# Design review: a minibinder for glycosyl hydrolase 108

The target is glycosyl hydrolase 108 from Comamonadaceae.

Target sequence: MSAVAYINELIEREGGYVNDPKDSGGETKFGITLATARAYGYTGPMRDLPHATAQNIYLRRYWVEPKFHLVDEVYPALAECLLDFGVLAGQKTAAAQLQRALNVLNRQQADYDDLEDDGRIGTITLAALRAFLKKRGREGGGVLFGMVVARQSVYLQELAERRPKDEAFQYGWQLNRALGEFLGGKSFLPA

Starting binder sequence: MRLPKEEFERIFWRGMREQEERLRRRGVRVSLKKIEKPLRANARRFFRATEGSPAALLAFLAALQ

The two are predicted to dock like this:
Amino acid sequence: MSAVAYINELIEREGGYVNDPKDSGGETKFGITLATARAYGYTGPMRDLPHATAQNIYLRRYWVEPKFHLVDEVYPALAECLLDFGVLAGQKTAAAQLQRALNVLNRQQADYDDLEDDGRIGTITLAALRAFLKKRGREGGGVLFGMVVARQSVYLQELAERRPKDEAFQYGWQLNRALGEFLGGKSFLPA
Amino acid sequence: MRLPKEEFERIFWRGMREQEERLRRRGVRVSLKKIEKPLRANARRFFRATEGSPAALLAFLAALQ
């Protein structure tokens, strides 16, 4: 629900159309590259990319496809945290941090089995989240949230300071720059 | 017991500065300034979601290892 407001504010902060012929990244509008726009079905000129289409692309890529909208049904504040981090560092990375936190908290698999920490939220991950919250209540939910935020913070520090020869850092940093210069400092609880 | 916002955030940022120092001692060049904006959003979201829970904050500090 507040994901739409978050994405609208992100788009409003994005610059307009940009095309540097010398830049191998190509043209962008609203922070969306040509390649991404085509992958999500937009076939028109990039300078004409509609705001509503950009909003839809962001929602699909960063909210619906990673299943954060299903996390939102269970734990809205956590879903918003995953959205914010996912746009900054990648939605698979965000999802994997949740899976790892749930694995640490399952009491050595007494409460639920260890998840694959593959960054793909599905039925098994959602069932584990529901089981955790049912077993541990509001206070346990706070503990889970704290662990997810800590893992994100460590990841961001490591990403920001990696040396240039780290190919994962170079790729992730370039992607985050293209999509998310406007992500820092923004809260989307509750809009 | 619930911590006030100012105390909660102060402890959060102290934990982040200690993590920065731990990484620096390991020879990793780090700067909280480069990621301050997303961390500030997370700190405020964390306080609001947990209503200043000390247990949540302790879990955060432990997970920074």

All structures and outcomes here come from prediction rather than measurement, and real binding may differ.

## 1. A55E

Swapping A55E into the binder's third helix gives far lower predicted affinity. A55 rests against target E139, whereas the variant cannot be placed reliably on the target. A longer, negative side chain beside that glutamate probably brings both crowding and repulsion. The starting design remains the template, meaning the best design so far.

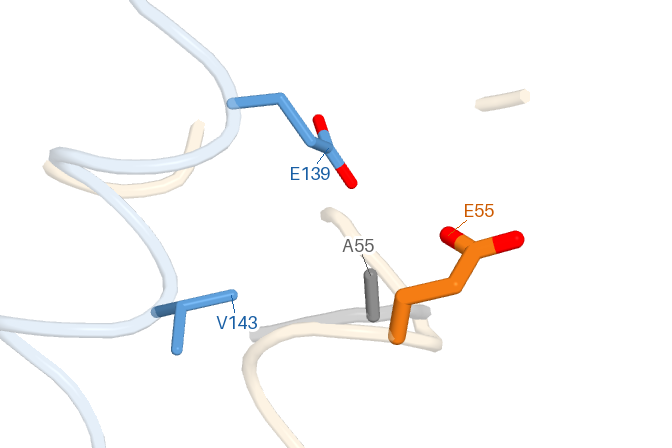
A55E laid onto the template's pose, with the old side chain gray, the new one orange and target E139 and V143 blue. These views use one predicted model apiece and draw its polar contacts as dashes; the description keeps to bonds found in a majority of the models.

## 2. R2P

With R2P, in the binder's N-terminal loop, predicted affinity is essentially unchanged. Neither arginine nor proline keeps a steady contact with the target, which may be why losing the charge and stiffening the backbone matter so little. The template keeps R2.

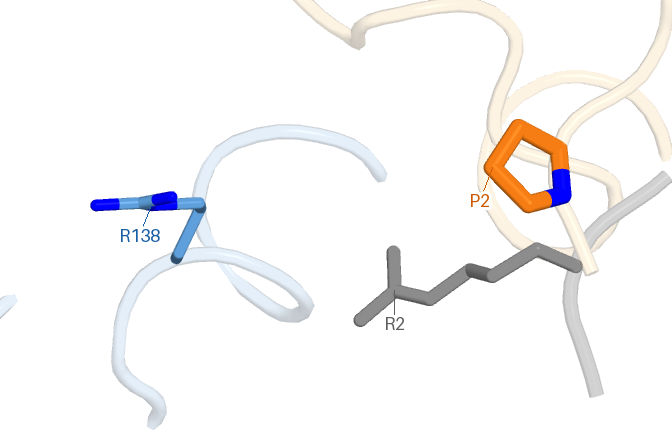
R2P, shown with target R138.

## 3. I35Q/K37R/F60V

The variant I35Q/K37R/F60V comes out far behind in the prediction. In the template's second helix, I35 lies against target L156 and Q157, while K37 grazes target G184 and G185. F60, in the third helix, covers target G146, V149 and A150.

The variant has no dependable bound arrangement. Shrinking F60 could leave a hollow, and glutamine could weaken a nonpolar contact, but the three effects cannot be separated. None of the swaps is kept.

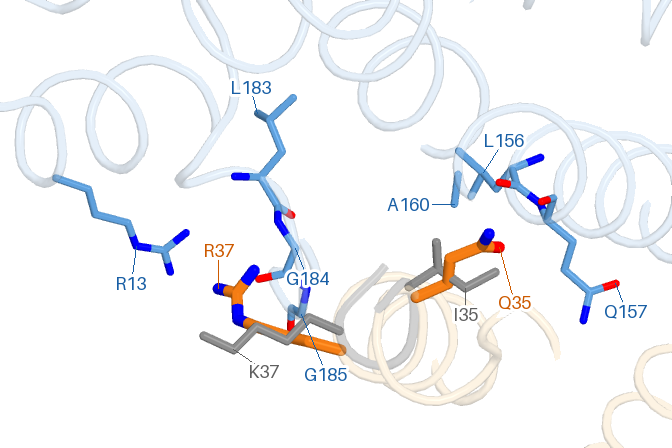
I35Q and K37R laid onto the template's pose, with target residues including L156, Q157, G184 and G185.

## 4. I35V

Predicted affinity rises with I35V in the second helix. Isoleucine presses against target L156 and Q157, while valine only brushes target L156 and L179. Lighter contact does not itself explain a gain, though a smaller side chain that stays nonpolar may let the helix settle more comfortably. This variant becomes the template.

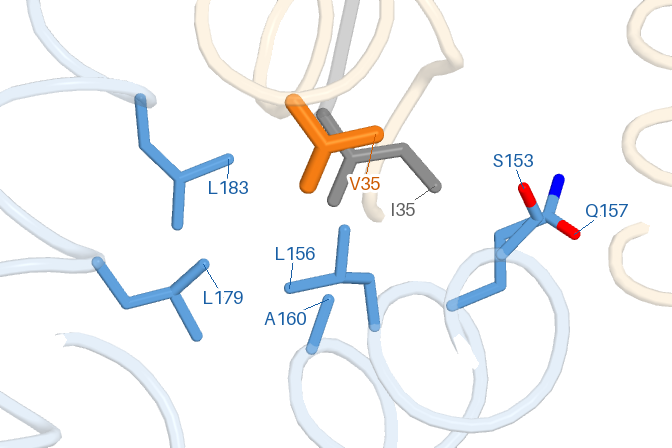
I35V among target residues including L156, Q157 and L179.

## 5. N42Q

N42Q, further along the second helix, is superior by the score. Both amides touch target V149 and hydrogen-bond to target Q152, but glutamine also bonds to the backbone of target C81. Its extra methylene probably supplies the reach for this new partner. Binder L23 loses its contact with target Q157, an apparently affordable cost, and Q42 is carried forward.

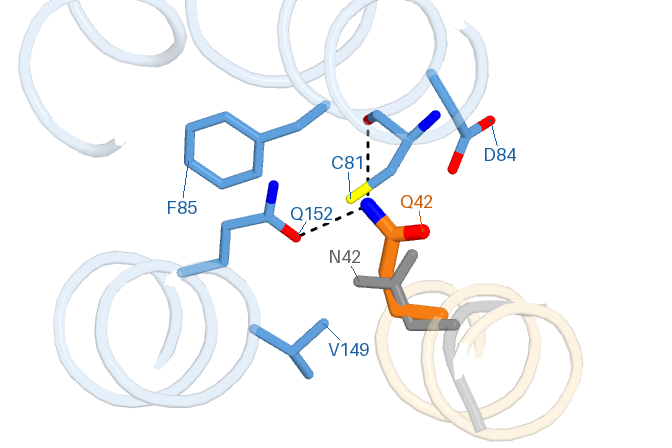
N42Q with target C81, D84, F85, V149 and Q152.

## 6. R29K/V30M/A59M

Predicted affinity falls sharply with R29K/V30M/A59M. In the loop after the binder's first helix, K29 gives up arginine's contact with target E161, while M30 touches target Q157 as valine does. In the third helix, M59 retains alanine's contact with target V143 and adds target M147. Binder K34 also loses its salt bridge to target E161.

A weaker hold on target E161 or crowding at binder position 59 could be responsible, but no swap is tested alone. The template is unchanged.

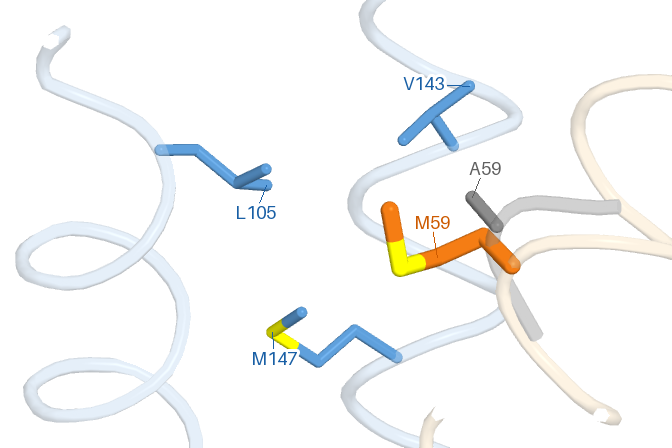
A59M with target L105, V143 and M147.

## 7. A41F

A41F, in the second helix, is inferior by the score. Alanine just reaches target D84, and phenylalanine finds no lasting partner. The contacts do not clearly explain the loss, although an aromatic ring offers little to a nearby carboxylate. A41 stays.

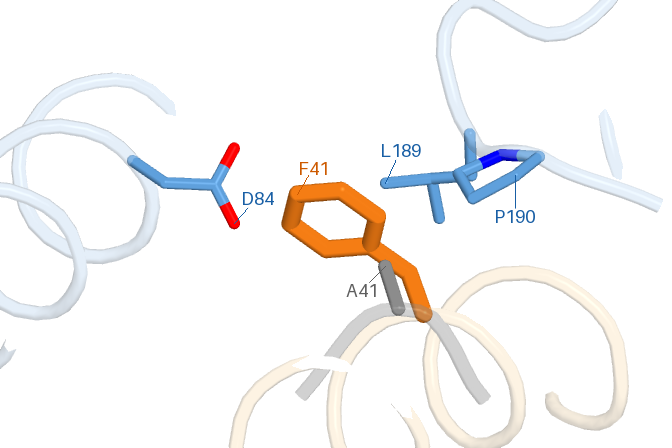
A41F with target D84, L189 and P190.

## 8. V30H

The loop swap V30H comes out about level in the prediction. Valine leans on target Q157, whereas histidine lies against target E161 and makes a backbone hydrogen bond to it. Binder S31 gains a similar bond. Meanwhile, binder K34 loses its salt bridge to target E161, and binder V35 leaves target Q157. The gains and losses seem to cancel, and V30 is retained.

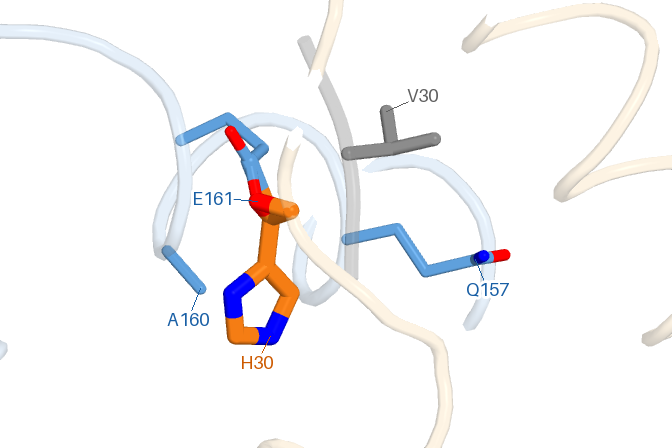
V30H, with the old binder laid onto the new pose, beside target Q157, A160 and E161.

## 9. M16E

With M16E in the first helix, predicted affinity is higher. Methionine simply rests on target S153. Glutamate hydrogen-bonds to target S153 and Q157, with a further backbone bond to the latter. A carboxylate can accept bonds from both a hydroxyl and an amide, which likely suits this polar spot.

Binder E20 also gains a backbone bond to target Q157, and binder Q42 settles against target Q152, although the salt bridge from binder K34 to target E161 is lost. E16 enters the template.

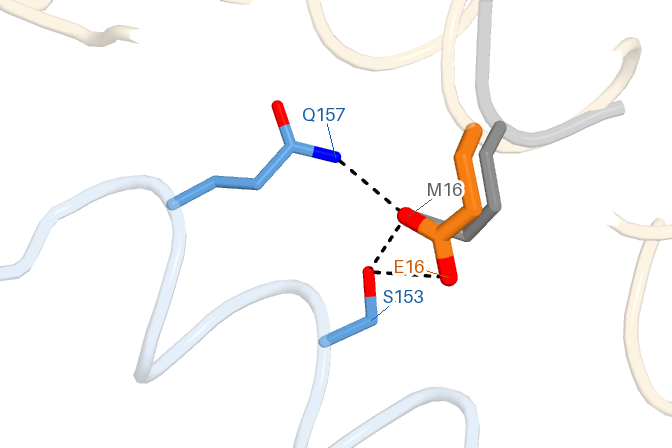
M16E beside target S153 and Q157.

## 10. E9F/Q19L/F46L

E9F/Q19L/F46L comes out ahead in the prediction. In the first helix, position 9 has no stable target contact before or after. Q19 only skims target V154 and Q157, while L19 sits against both and against target S153. In the second helix, L46 preserves phenylalanine's contacts with target F145 and G146, and binder Q42 regains contact with target V149.

The closer fit of nonpolar L19 is a plausible contributor, but no variant isolates it. All three swaps are carried forward.

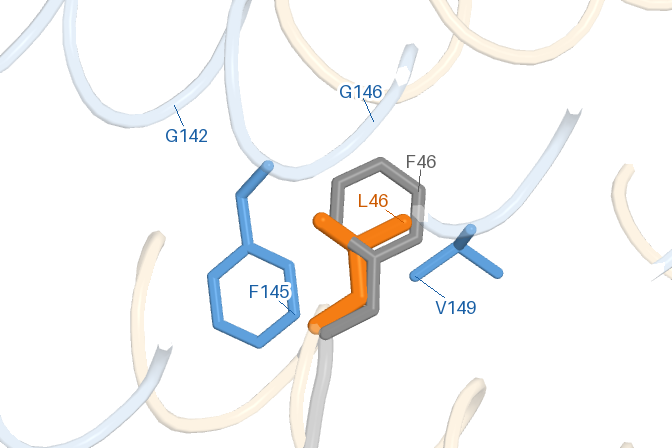
F46L with target G142, F145, G146 and V149.

## 11. R26M

R26M, late in the first helix, is far inferior by the score. Arginine has no persistent target contact, yet the methionine variant yields no trustworthy placement, so direct contacts leave the result unexplained. The positive charge might stabilize the binder helix or attract target E158 from a distance. The template keeps R26.

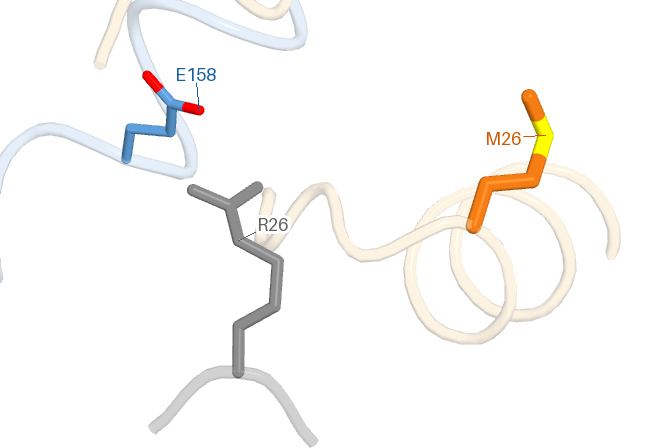
R26M laid onto the template's pose, with target E158.

## 12. V28I

Predicted affinity holds about steady with the loop swap V28I. Both side chains lie against target E161, and binder V30 picks up a contact with target Q157. An extra methyl group beside a charged surface residue appears to add little, and the swap is not adopted.

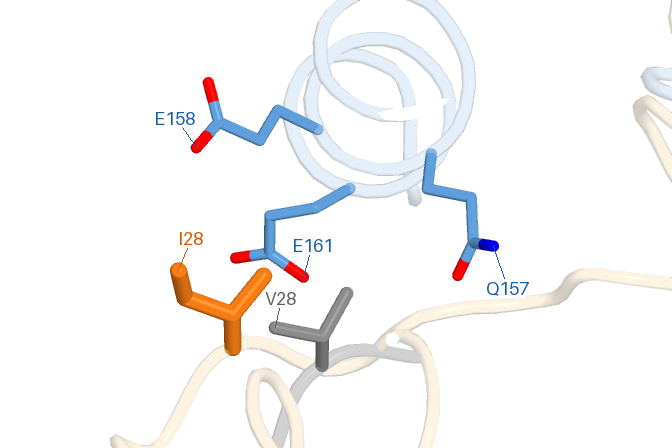
V28I with target Q157, E158 and E161.

## 13. E16M

E16M restores the original first-helix residue, and predicted affinity falls. Methionine touches target S153 and keeps the backbone bond to target Q157, but the side-chain hydrogen bonds to both disappear. Binder R29 also loses its backbone bond to target E161, and binder Q42 no longer nestles against target C81. Together with variant 9, this supports a preference for glutamate over methionine in two backgrounds. E16 stays.

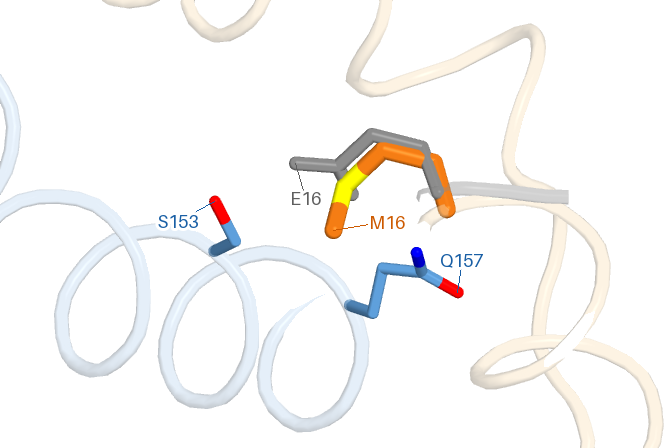
E16M beside target S153 and Q157.

## 14. L23V

L23V, in the first helix, leaves predicted affinity much the same. Leucine contacts target E158, while valine contacts target Q157 instead, and binder R29 loses its backbone bond to target E161. Either aliphatic side chain seems adequate here, and the template retains L23.

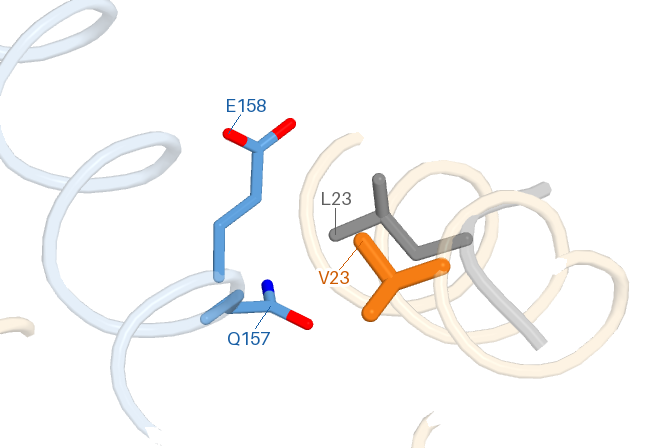
L23V with target Q157 and E158.

## 15. L39F

Predicted affinity is much lower with L39F in the second helix. Leucine fits against target S153 and L156. Phenylalanine touches both plus target Q157, while binder R29 loses its backbone bond to target E161. That bond also disappears in variant 14 without clear cost, so a ring too bulky for the site is the likelier cause. L39 is kept.

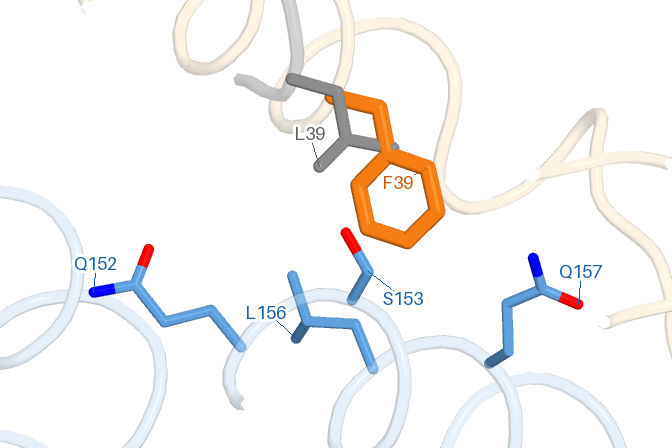
L39F with target Q152, S153, L156 and Q157.

## The final design and what the target wants

The best design is variant 10, which carries E9F/M16E/Q19L/I35V/N42Q/F46L. Its predicted affinity is far higher than that of the starting design, and its interface is modelled with confidence.

Final binder sequence: MRLPKEEFFRIFWRGERELEERLRRRGVRVSLKKVEKPLRAQARRLFRATEGSPAALLAFLAALQ

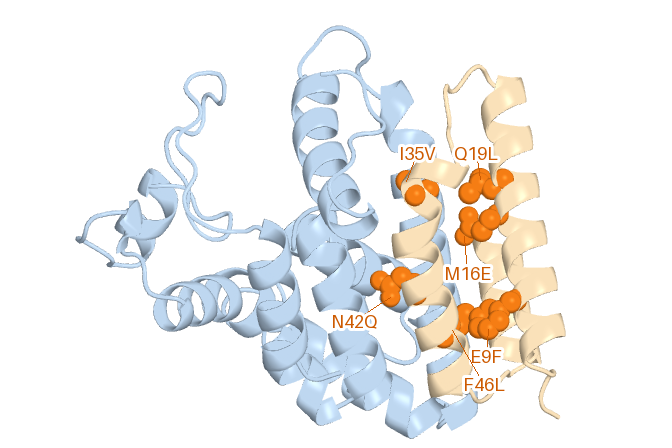
The whole final complex, with the target pale blue, the binder pale orange and side chains that differ from the start as orange spheres.

The predictions favor a closely fitted nonpolar face along the target's helical stretch from E139 to Q157. Binder L19, V35 and L39 gather around target S153 to Q157, with valine preferred to isoleucine at 35 and leucine to phenylalanine at 39. Binder F12, L46, F60 and L64 cover the patch from target F145 to A150, and alanines at binder positions 49, 55, 56, 59 and 63 allow close approach. Most of this second set rests on modelled contacts rather than isolated swaps.

Polar side chains are favored where they reach specific partners: glutamate at binder position 16 for target S153 and Q157, and glutamine at 42 for target Q152 and the C81 backbone. Binder R45, never varied, forms salt bridges with target E80 and D84.

The predictions argue against glutamate at binder position 55, phenylalanine at 39 or 41, and methionine in place of R26. The combinations I35Q/K37R/F60V and R29K/V30M/A59M also fare poorly. The single swaps tried at binder positions 2, 23, 28 and 30 are tolerated but bring no predicted gain.